# Tuning a nanobody against a peptidoglycan binding-like domain

Our target was a peptidoglycan binding-like domain-containing protein from Alphaproteobacteria.

Target sequence: MTRLTKPVGQAVQNQPGDARYVQFLLNEWRALRGMEALAVDGIVGPLTNAAIRAFQQAETGLVDGQVDRDGPSIKKLEALHIATIVAHVNPIDPYSIHSGLPPVLGTLTPERMADHYLDELRKAQG

Starting nanobody, numbered sequentially rather than by an antibody scheme: EVQLVESGGGLVQPGGSLRLSCAASGFTISYSKIAWFRQAPGKEREGVSGILSFVDITYYADSVKGRFTISSDNAKNTVYLQMNSLRPEDTAVYYCARARIGGGNLLKESSYAYWGKGTLVTVSS

Folding the sequences together gives this model.
Amino acid sequence: MTRLTKPVGQAVQNQPGDARYVQFLLNEWRALRGMEALAVDGIVGPLTNAAIRAFQQAETGLVDGQVDRDGPSIKKLEALHIATIVAHVNPIDPYSIHSGLPPVLGTLTPERMADHYLDELRKAQG
Amino acid sequence: EVQLVESGGGLVQPGGSLRLSCAASGFTISYSKIAWFRQAPGKEREGVSGILSFVDITYYADSVKGRFTISSDNAKNTVYLQMNSLRPEDTAVYYCARARIGGGNLLKESSYAYWGKGTLVTVSS
Repeated sequence: MTRLTKPVGQAVQNQPGDARYVQFLLNEWRALRGMEALAVDGIVGPLTNAAIRAFQQAETGLVDGQVDRDGPSIKKLEALHIATIVAHVNPIDPYSIHSGLPPVLGTLTPERMADHYLDELRKAQG
Repeated sequence: EVQLVESGGGLVQPGGSLRLSCAASGFTISYSKIAWFRQAPGKEREGVSGILSFVDITYYADSVKGRFTISSDNAKNTVYLQMNSLRPEDTAVYYCARARIGGGNLLKESSYAYWGKGTLVTVSS
């Protein structure tokens, strides 16, 4: 299931909600590398385009400056978000609820939890 | 309880190879940020390599890029550091570490809350 309605990046008609979603996900990756966060504003300018290309060069190897609906860039960015969420919910003990997440989410499988969080994140971007 | 146990250190000649292992218990490594750090005598502990295996994201310090490879075996809940073309400056105690919740940079010591005891690597003629 794709959470982008259209591609985000260079030489495309950027939809603001899609762009904010990609900016948010890129910021999780950028934090891993010690990079400053992008503004999550839905505006795809030089900084966002450079971030897309840097991510692609480092993580996918296909550098076209576009995050396609079902391409390798969005899949890897979403998987990173899933990994972050799963670690947050059960970081140490499978019977523990040490995270700040709602308890009802602790009863979902990792896959259904991932779908829930990705859907909510995309929805929040408009 | 979270535990990280390093093994595989030893004495090796320059140009040689070693493979370090980090056996993890008390958590699942596939969704955790795991890194190797090293500390040479009189030096600050520095990041060497990090992995988030669920997404196959790896990162390396410039000083080891091309010589070291981080990997994981999720079924064994173990992270590895394959060290090739070893140099005397690689001599250090190597530590395996697991990030705190919300930790950021893969190679920054402040991102990590759980540490093993370390394994000594000596590269010497």

Every structure and outcome here was computed rather than measured, so take each effect on binding as a prediction.

## Trial 1: F54S and V55F

We began in the binder's CDR2, where F54S and V55F brought a large predicted loss. Phe54 had rested on the target's Ala79, Ile82 and Ala83, while Val55 met Ala79 and Leu80 and made a backbone hydrogen bond to Lys76. The variant could not be placed reliably. Serine may have offered this helix too little, or phenylalanine may have crowded it.

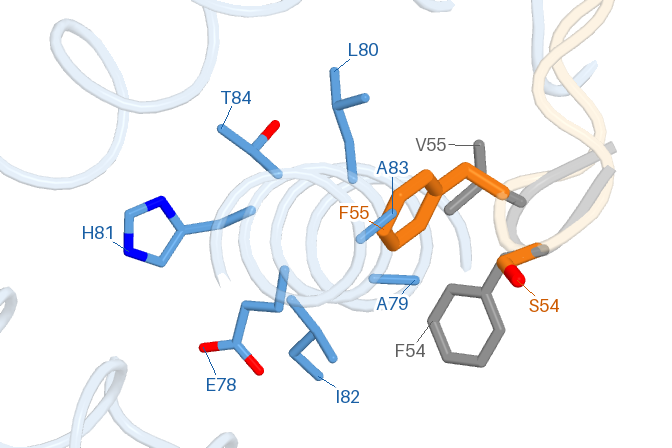
V55F and F54S laid onto the earlier pose near target Ala79, Leu80 and Ala83, with old side chains gray, new ones orange and target residues blue. The close-ups each come from a single predicted structure, whose polar contacts are dashed; the description keeps to bonds found in a majority of the models.

## Trial 2: Y59I

With Y59I, also in CDR2, computed binding went up. Tyrosine had leaned on the target's Arg33; isoleucine kept that contact and reached Leu32 as well. A branched hydrocarbon suits a leucine neighbor, which plausibly explains the gain. This became the best design so far.

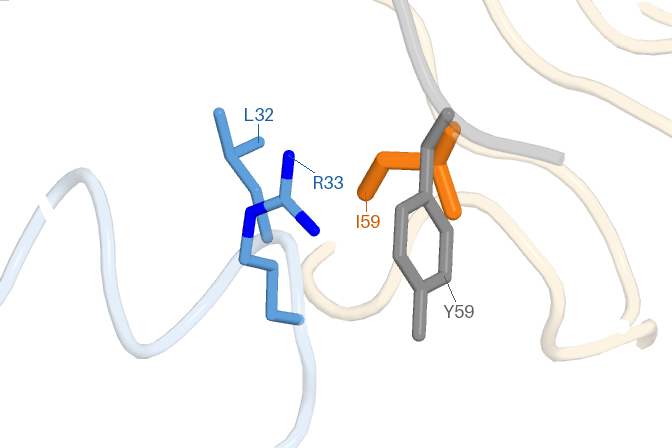
Y59I beside the target's Leu32 and Arg33.

## Trial 3: Y31F and L106M

Next came Y31F in CDR1 and L106M in CDR3, which ranked about level with the best design so far and were not kept. Phe31 retained tyrosine's contact with the target's Val86 and added Tyr95. Met106, like leucine, lay against target Leu32 and shared a backbone hydrogen bond with it. Both changes largely preserved the existing chemistry.

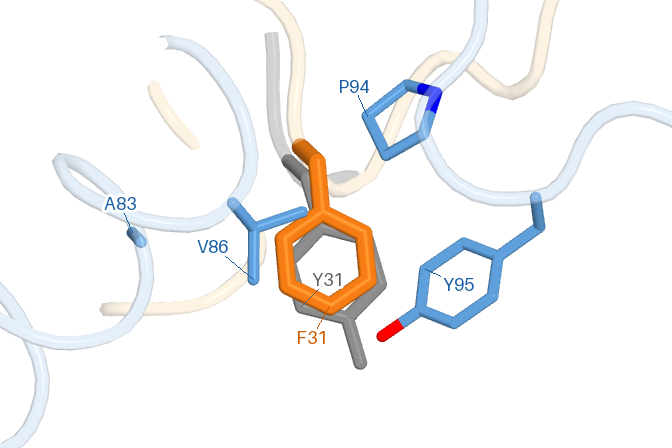
Y31F with the target's Val86, Pro94 and Tyr95.

## Trial 4: N105G

The CDR3 change N105G was disfavored by the calculation. Glycine kept the backbone hydrogen bond to the target's Ala31 but gave up asparagine's contact with Gly34, and the binder's Leu106 stopped nestling against target Leu32. Removing the side chain may have loosened this stretch of loop.

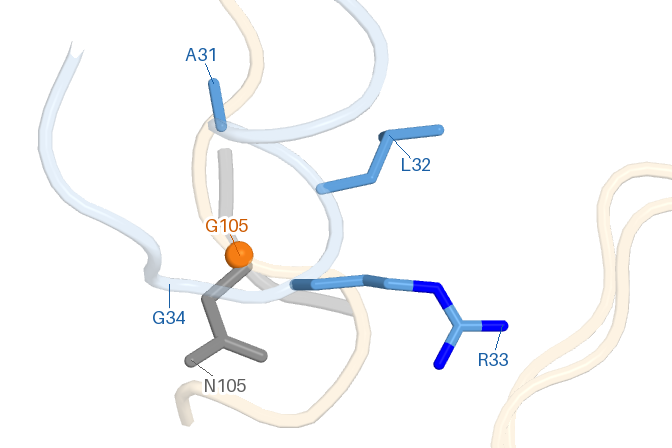
N105G alongside target Ala31, Leu32, Arg33 and Gly34.

## Trial 5: I59Q

Back in CDR2, I59Q scored below the best design so far. Glutamine held on to the target's Arg33 but lost Leu32, probably because a polar amide is a poorer partner for leucine. The pose also shifted: binder Ile101 gained contact with target Pro91, while binder Asn105 left target Gly34.

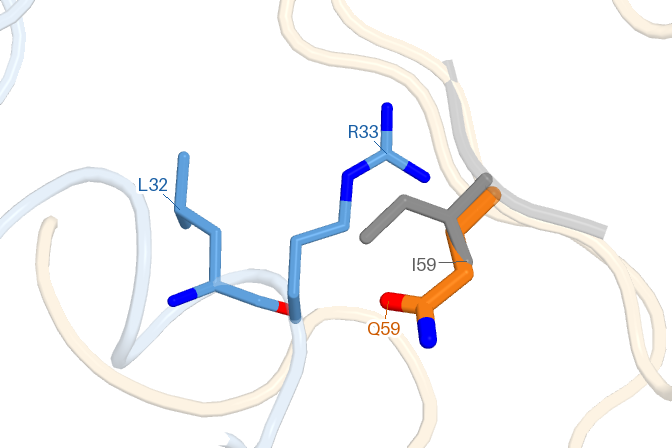
I59Q next to target Leu32 and Arg33.

## Trial 6: F54Q and G104R

Pairing F54Q in CDR2 with G104R in CDR3 gave a predicted gain. Gln54 stayed on the target's Ala83 but let go of Ile82. Where Gly104 had only grazed target Ala31 and Leu32, arginine's long side chain settled against Ala31. Meanwhile, binder Asn105 lost its backbone hydrogen bond to Ala31 and its contact with Gly34.

The arginine contact may have outweighed those losses, but we cannot divide the credit here. Both changes were carried forward.

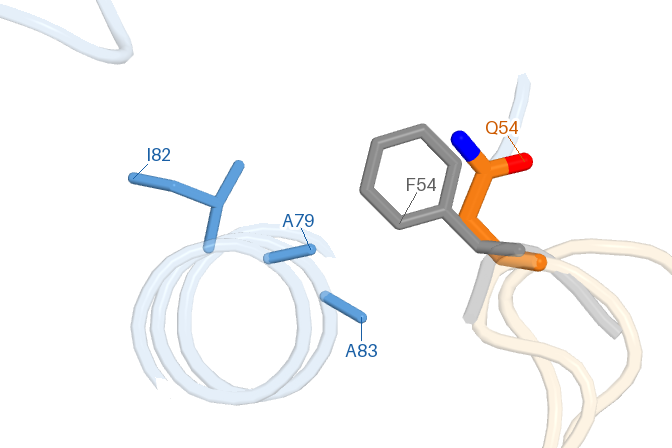
F54Q near the target's Ala79, Ile82 and Ala83.

## Trial 7: I57V and R98H

Computed binding went down with I57V in CDR2 and R98H in CDR3. Ile57 had sat among the target's Leu32, Glu59 and Leu80, and valine, one carbon smaller, hardly reached them. His98 did lie against target Pro91, which arginine had only brushed. Poorer filling at position 57 seems the likelier cause, though neither change was tested alone.

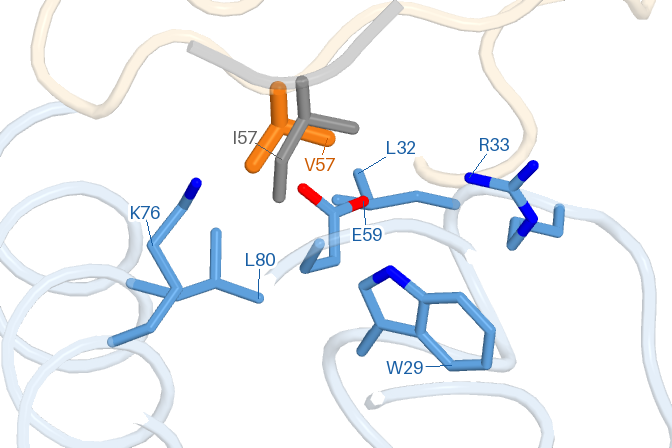
I57V among target Leu32, Glu59, Lys76 and Leu80.

## Trial 8: Y31K and V55D

Y31K in CDR1 and V55D in CDR2 ranked far worse. Tyr31 had covered the target's Val86 and Tyr95, and Val55 its Ala79 and Leu80. No trustworthy pose emerged, so we had no new contacts to inspect. Both changes put charges at positions that had faced largely nonpolar surface, where shedding water would presumably be costly.

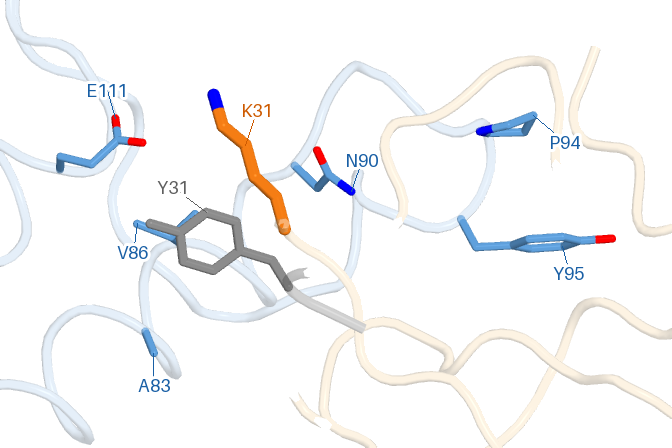
Y31K with target residues including Val86, Pro94 and Tyr95.

## Trial 9: N105V and Y114S

Two CDR3 changes, N105V and Y114S, left computed binding essentially unchanged. Valine made firmer contact with the target's Gly34 than asparagine had, without evident benefit. Binder position 114 had no lasting contact as either tyrosine or serine. Neither change was kept.

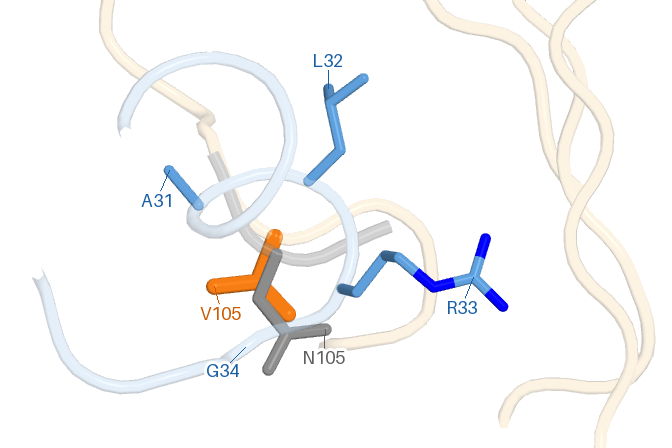
N105V beside the target's stretch from Ala31 to Gly34.

## Trial 10: F27L, T28K and R98K

The calculation was indifferent to F27L and T28K in CDR1 combined with R98K in CDR3, and they were set aside. Leu27 skimmed the target's Ile92 as phenylalanine had, and Lys28 just reached it too. Lys98 kept arginine's positive charge and faint touch on target Pro91, though not on Ile92. Such glancing contacts probably put little at stake.

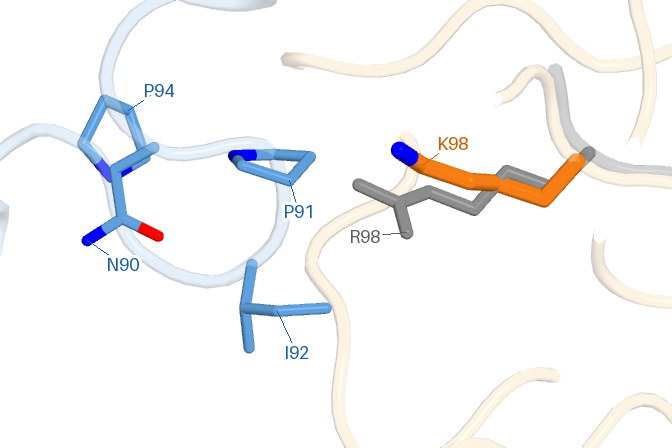
R98K near target Asn90, Pro91, Ile92 and Pro94.

## Trial 11: I57L and I101R

A predicted loss followed I57L in CDR2 and I101R in CDR3. Leu57 met the same target residues as isoleucine: Leu32, Glu59 and Leu80. Arg101 kept target His88 but lost Pro91, and the binder's Asp56 lost its backbone hydrogen bond to target Lys76. Different branching at 57 could have nudged CDR2, or arginine could have fitted poorly at 101.

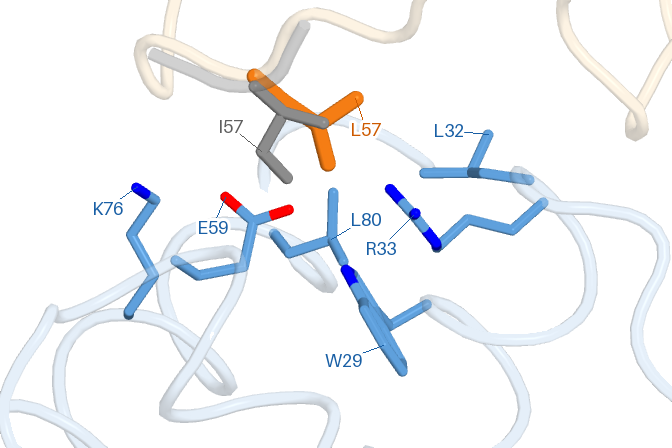
I57L surrounded by the target's Leu32, Glu59, Lys76 and Leu80.

## Trial 12: T28N

On its own, T28N in CDR1 scored about the same as the best design so far, which stayed in place. Neither threonine nor asparagine engaged the target steadily, so this exchange of small polar side chains apparently had little to act on.

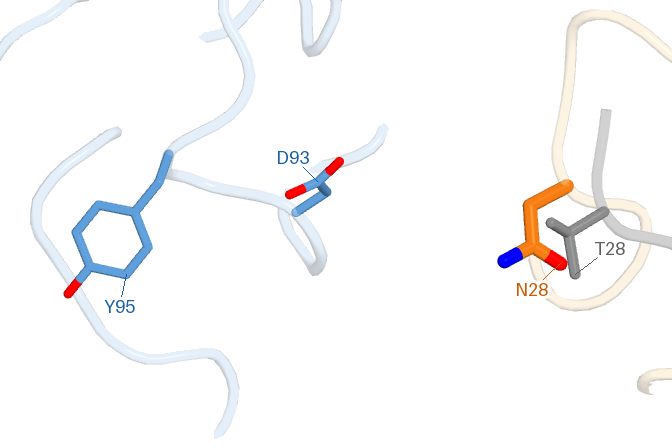
T28N shown with target Asp93 and Tyr95.

## Trial 13: S32N, I57M and R104G

This trial combined S32N in CDR1, I57M in CDR2 and R104G in CDR3, and it ranked worse. Binder position 32 had no stable contact before or after. In a shifted pose, the more flexible Met57 kept the target's Glu59 and Leu80 but traded Leu32 for Trp29. Gly104 largely released target Ala31, while binder Asn105 recovered its backbone hydrogen bond there and its contact with Gly34. This trial alone could not assign the blame.

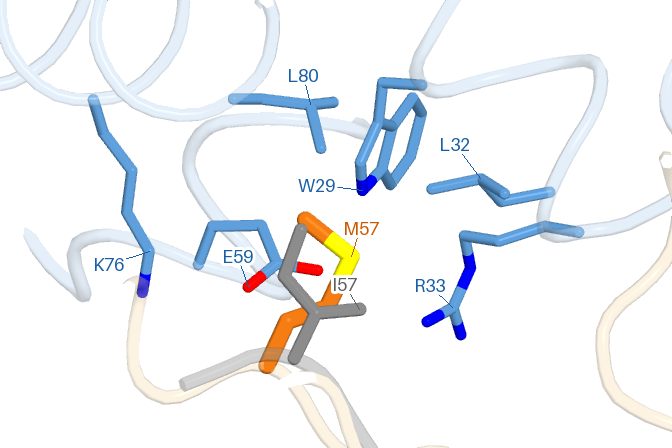
I57M with the target's Trp29, Leu32, Glu59 and Leu80.

## Trial 14: S30R and R104G

R104G appeared again, now with S30R in CDR1, and computed binding held steady. Binder position 30 formed no persistent contact either way. Gly104 again withdrew from close contact with target Ala31, and binder Asn105 again regained Ala31 and Gly34.

Notice what that suggests: the two CDR3 arrangements may be roughly equivalent. If so, F54Q may have mattered more in trial 6 than its contacts implied, and I57M becomes the main suspect in trial 13. The best design so far kept Ser30 and Arg104.

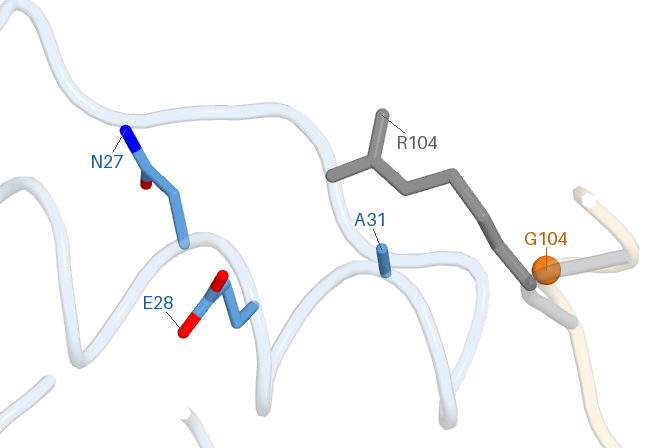
R104G near target Asn27, Glu28 and Ala31.

## Trial 15: Y31F, I59Y and I101P

Y31F in CDR1, I59Y in CDR2 and I101P in CDR3 were together favored by the calculation, and all were carried forward. Phe31 kept the target's Tyr95 and exchanged Val86 for Pro94. The restored Tyr59 touched target Arg33 but no longer Leu32. Pro101 only grazed target His88, where isoleucine had pressed on His88 and Pro91.

These contacts do not readily explain a gain. Proline may have stiffened CDR3 in a useful shape, and aromatic rings often pair well with proline, as Phe31 may have with Pro94. Recall, though, that Y31F brought no gain alongside L106M.

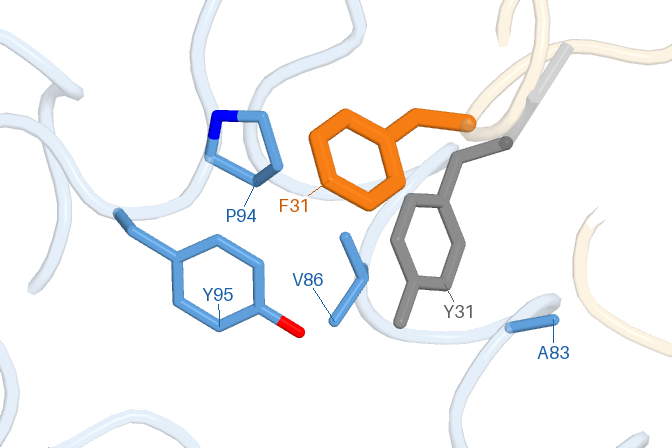
Y31F beside target Ala83, Val86, Pro94 and Tyr95.

## Trial 16: Y59I, R104P and L106F

With Y59I in CDR2 plus R104P and L106F in CDR3, computed binding went down sharply. Ile59 kept the target's Arg33 but, unlike in trial 2, did not add Leu32. Pro104 still met target Ala31, and Phe106 preserved both the contact and the backbone hydrogen bond with Leu32. Elsewhere, binder Gln54 lost target Ala83.

That hardly accounts for so large a drop. A rigid proline and a bulky ring close together may have strained the loop.

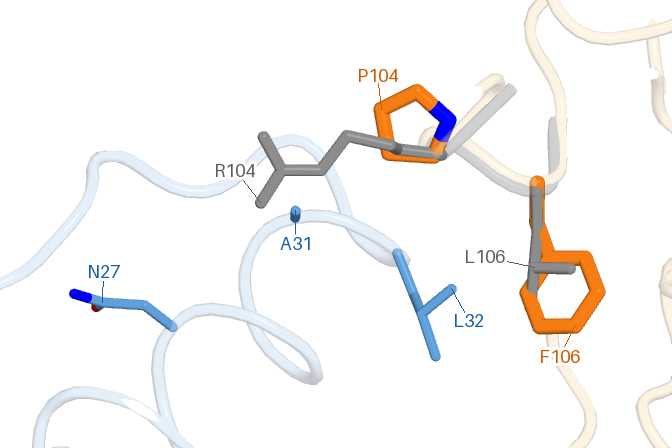
R104P and L106F with the target's Asn27, Ala31 and Leu32.

## Trial 17: P101M, R104W and N105F

The CDR3 changes P101M, R104W and N105F scored below the best design so far. Yet contacts grew. Met101 closed in on the target's His88, Trp104 added Glu28 and Thr84 to Ala31, and Phe105 lay against Arg33 and Gly34, where asparagine had made only light contact nearby. The loss went unexplained by these contacts; perhaps the extra bulk, or the missing proline, cost the loop its preferred shape.

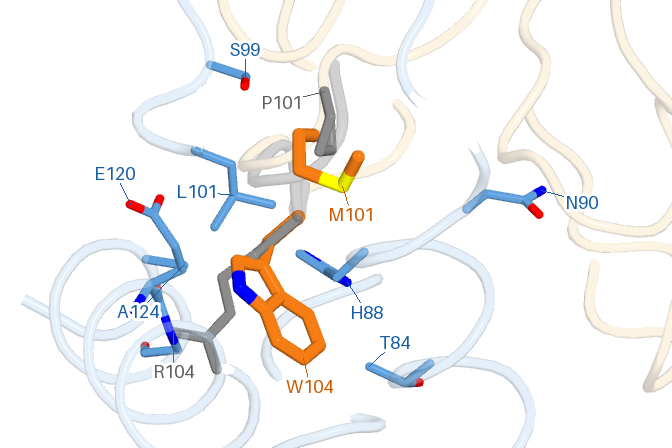
R104W and P101M, with the old binder laid onto the new pose, near target residues including Thr84 and His88.

## The best design and what the target wants

The best design overall came from trial 15 and ranked far better than the start, with a confidently predicted interface. It carried Y31F, F54Q, I101P and G104R, with position 59 back at tyrosine.

Final sequence: EVQLVESGGGLVQPGGSLRLSCAASGFTISFSKIAWFRQAPGKEREGVSGILSQVDITYYADSVKGRFTISSDNAKNTVYLQMNSLRPEDTAVYYCARARPGGRNLLKESSYAYWGKGTLVTVSS

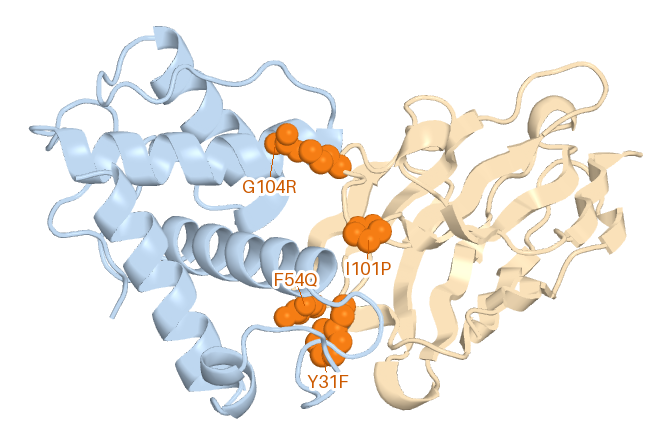
The whole final complex, with the target pale blue, the binder pale orange and side chains that differ from the start as orange spheres.

So what did the predictions favor? In CDR2, they favored closely fitting aliphatic side chains against the target's helices: Val55 on Ala79 and Leu80, and Ile57 among Leu32, Glu59, Lys76 and Leu80. Every variant that replaced either ranked worse, although always with other changes present. Binder Val55 and Asp56 also made backbone hydrogen bonds to target Lys76. Position 54 needed no ring, since glutamine served against target Ala83. At binder position 59, tyrosine or isoleucine suited target Arg33, depending on the surrounding sequence.

In CDR1, the calculation favored an aromatic residue at 31, beside the target's Pro94 and Tyr95, while the unvaried Lys33 rested on target Leu32. In CDR3, leucine or methionine at 106 also met Leu32, with a hydrogen bond between backbones. Binder Arg98 bonded to the backbone of target Pro91 and Arg104 leaned on target Ala31, though both arginines had looked replaceable earlier. Pro101 may have contributed shape more than contact.

The predictions argued against charges at binder positions 31 and 55 together, serine at 54 with phenylalanine at 55, glutamine at 59, glycine at 105, and combinations that loaded positions 104 to 106 with aromatic bulk. A close fit appeared to count for more than extra contacts.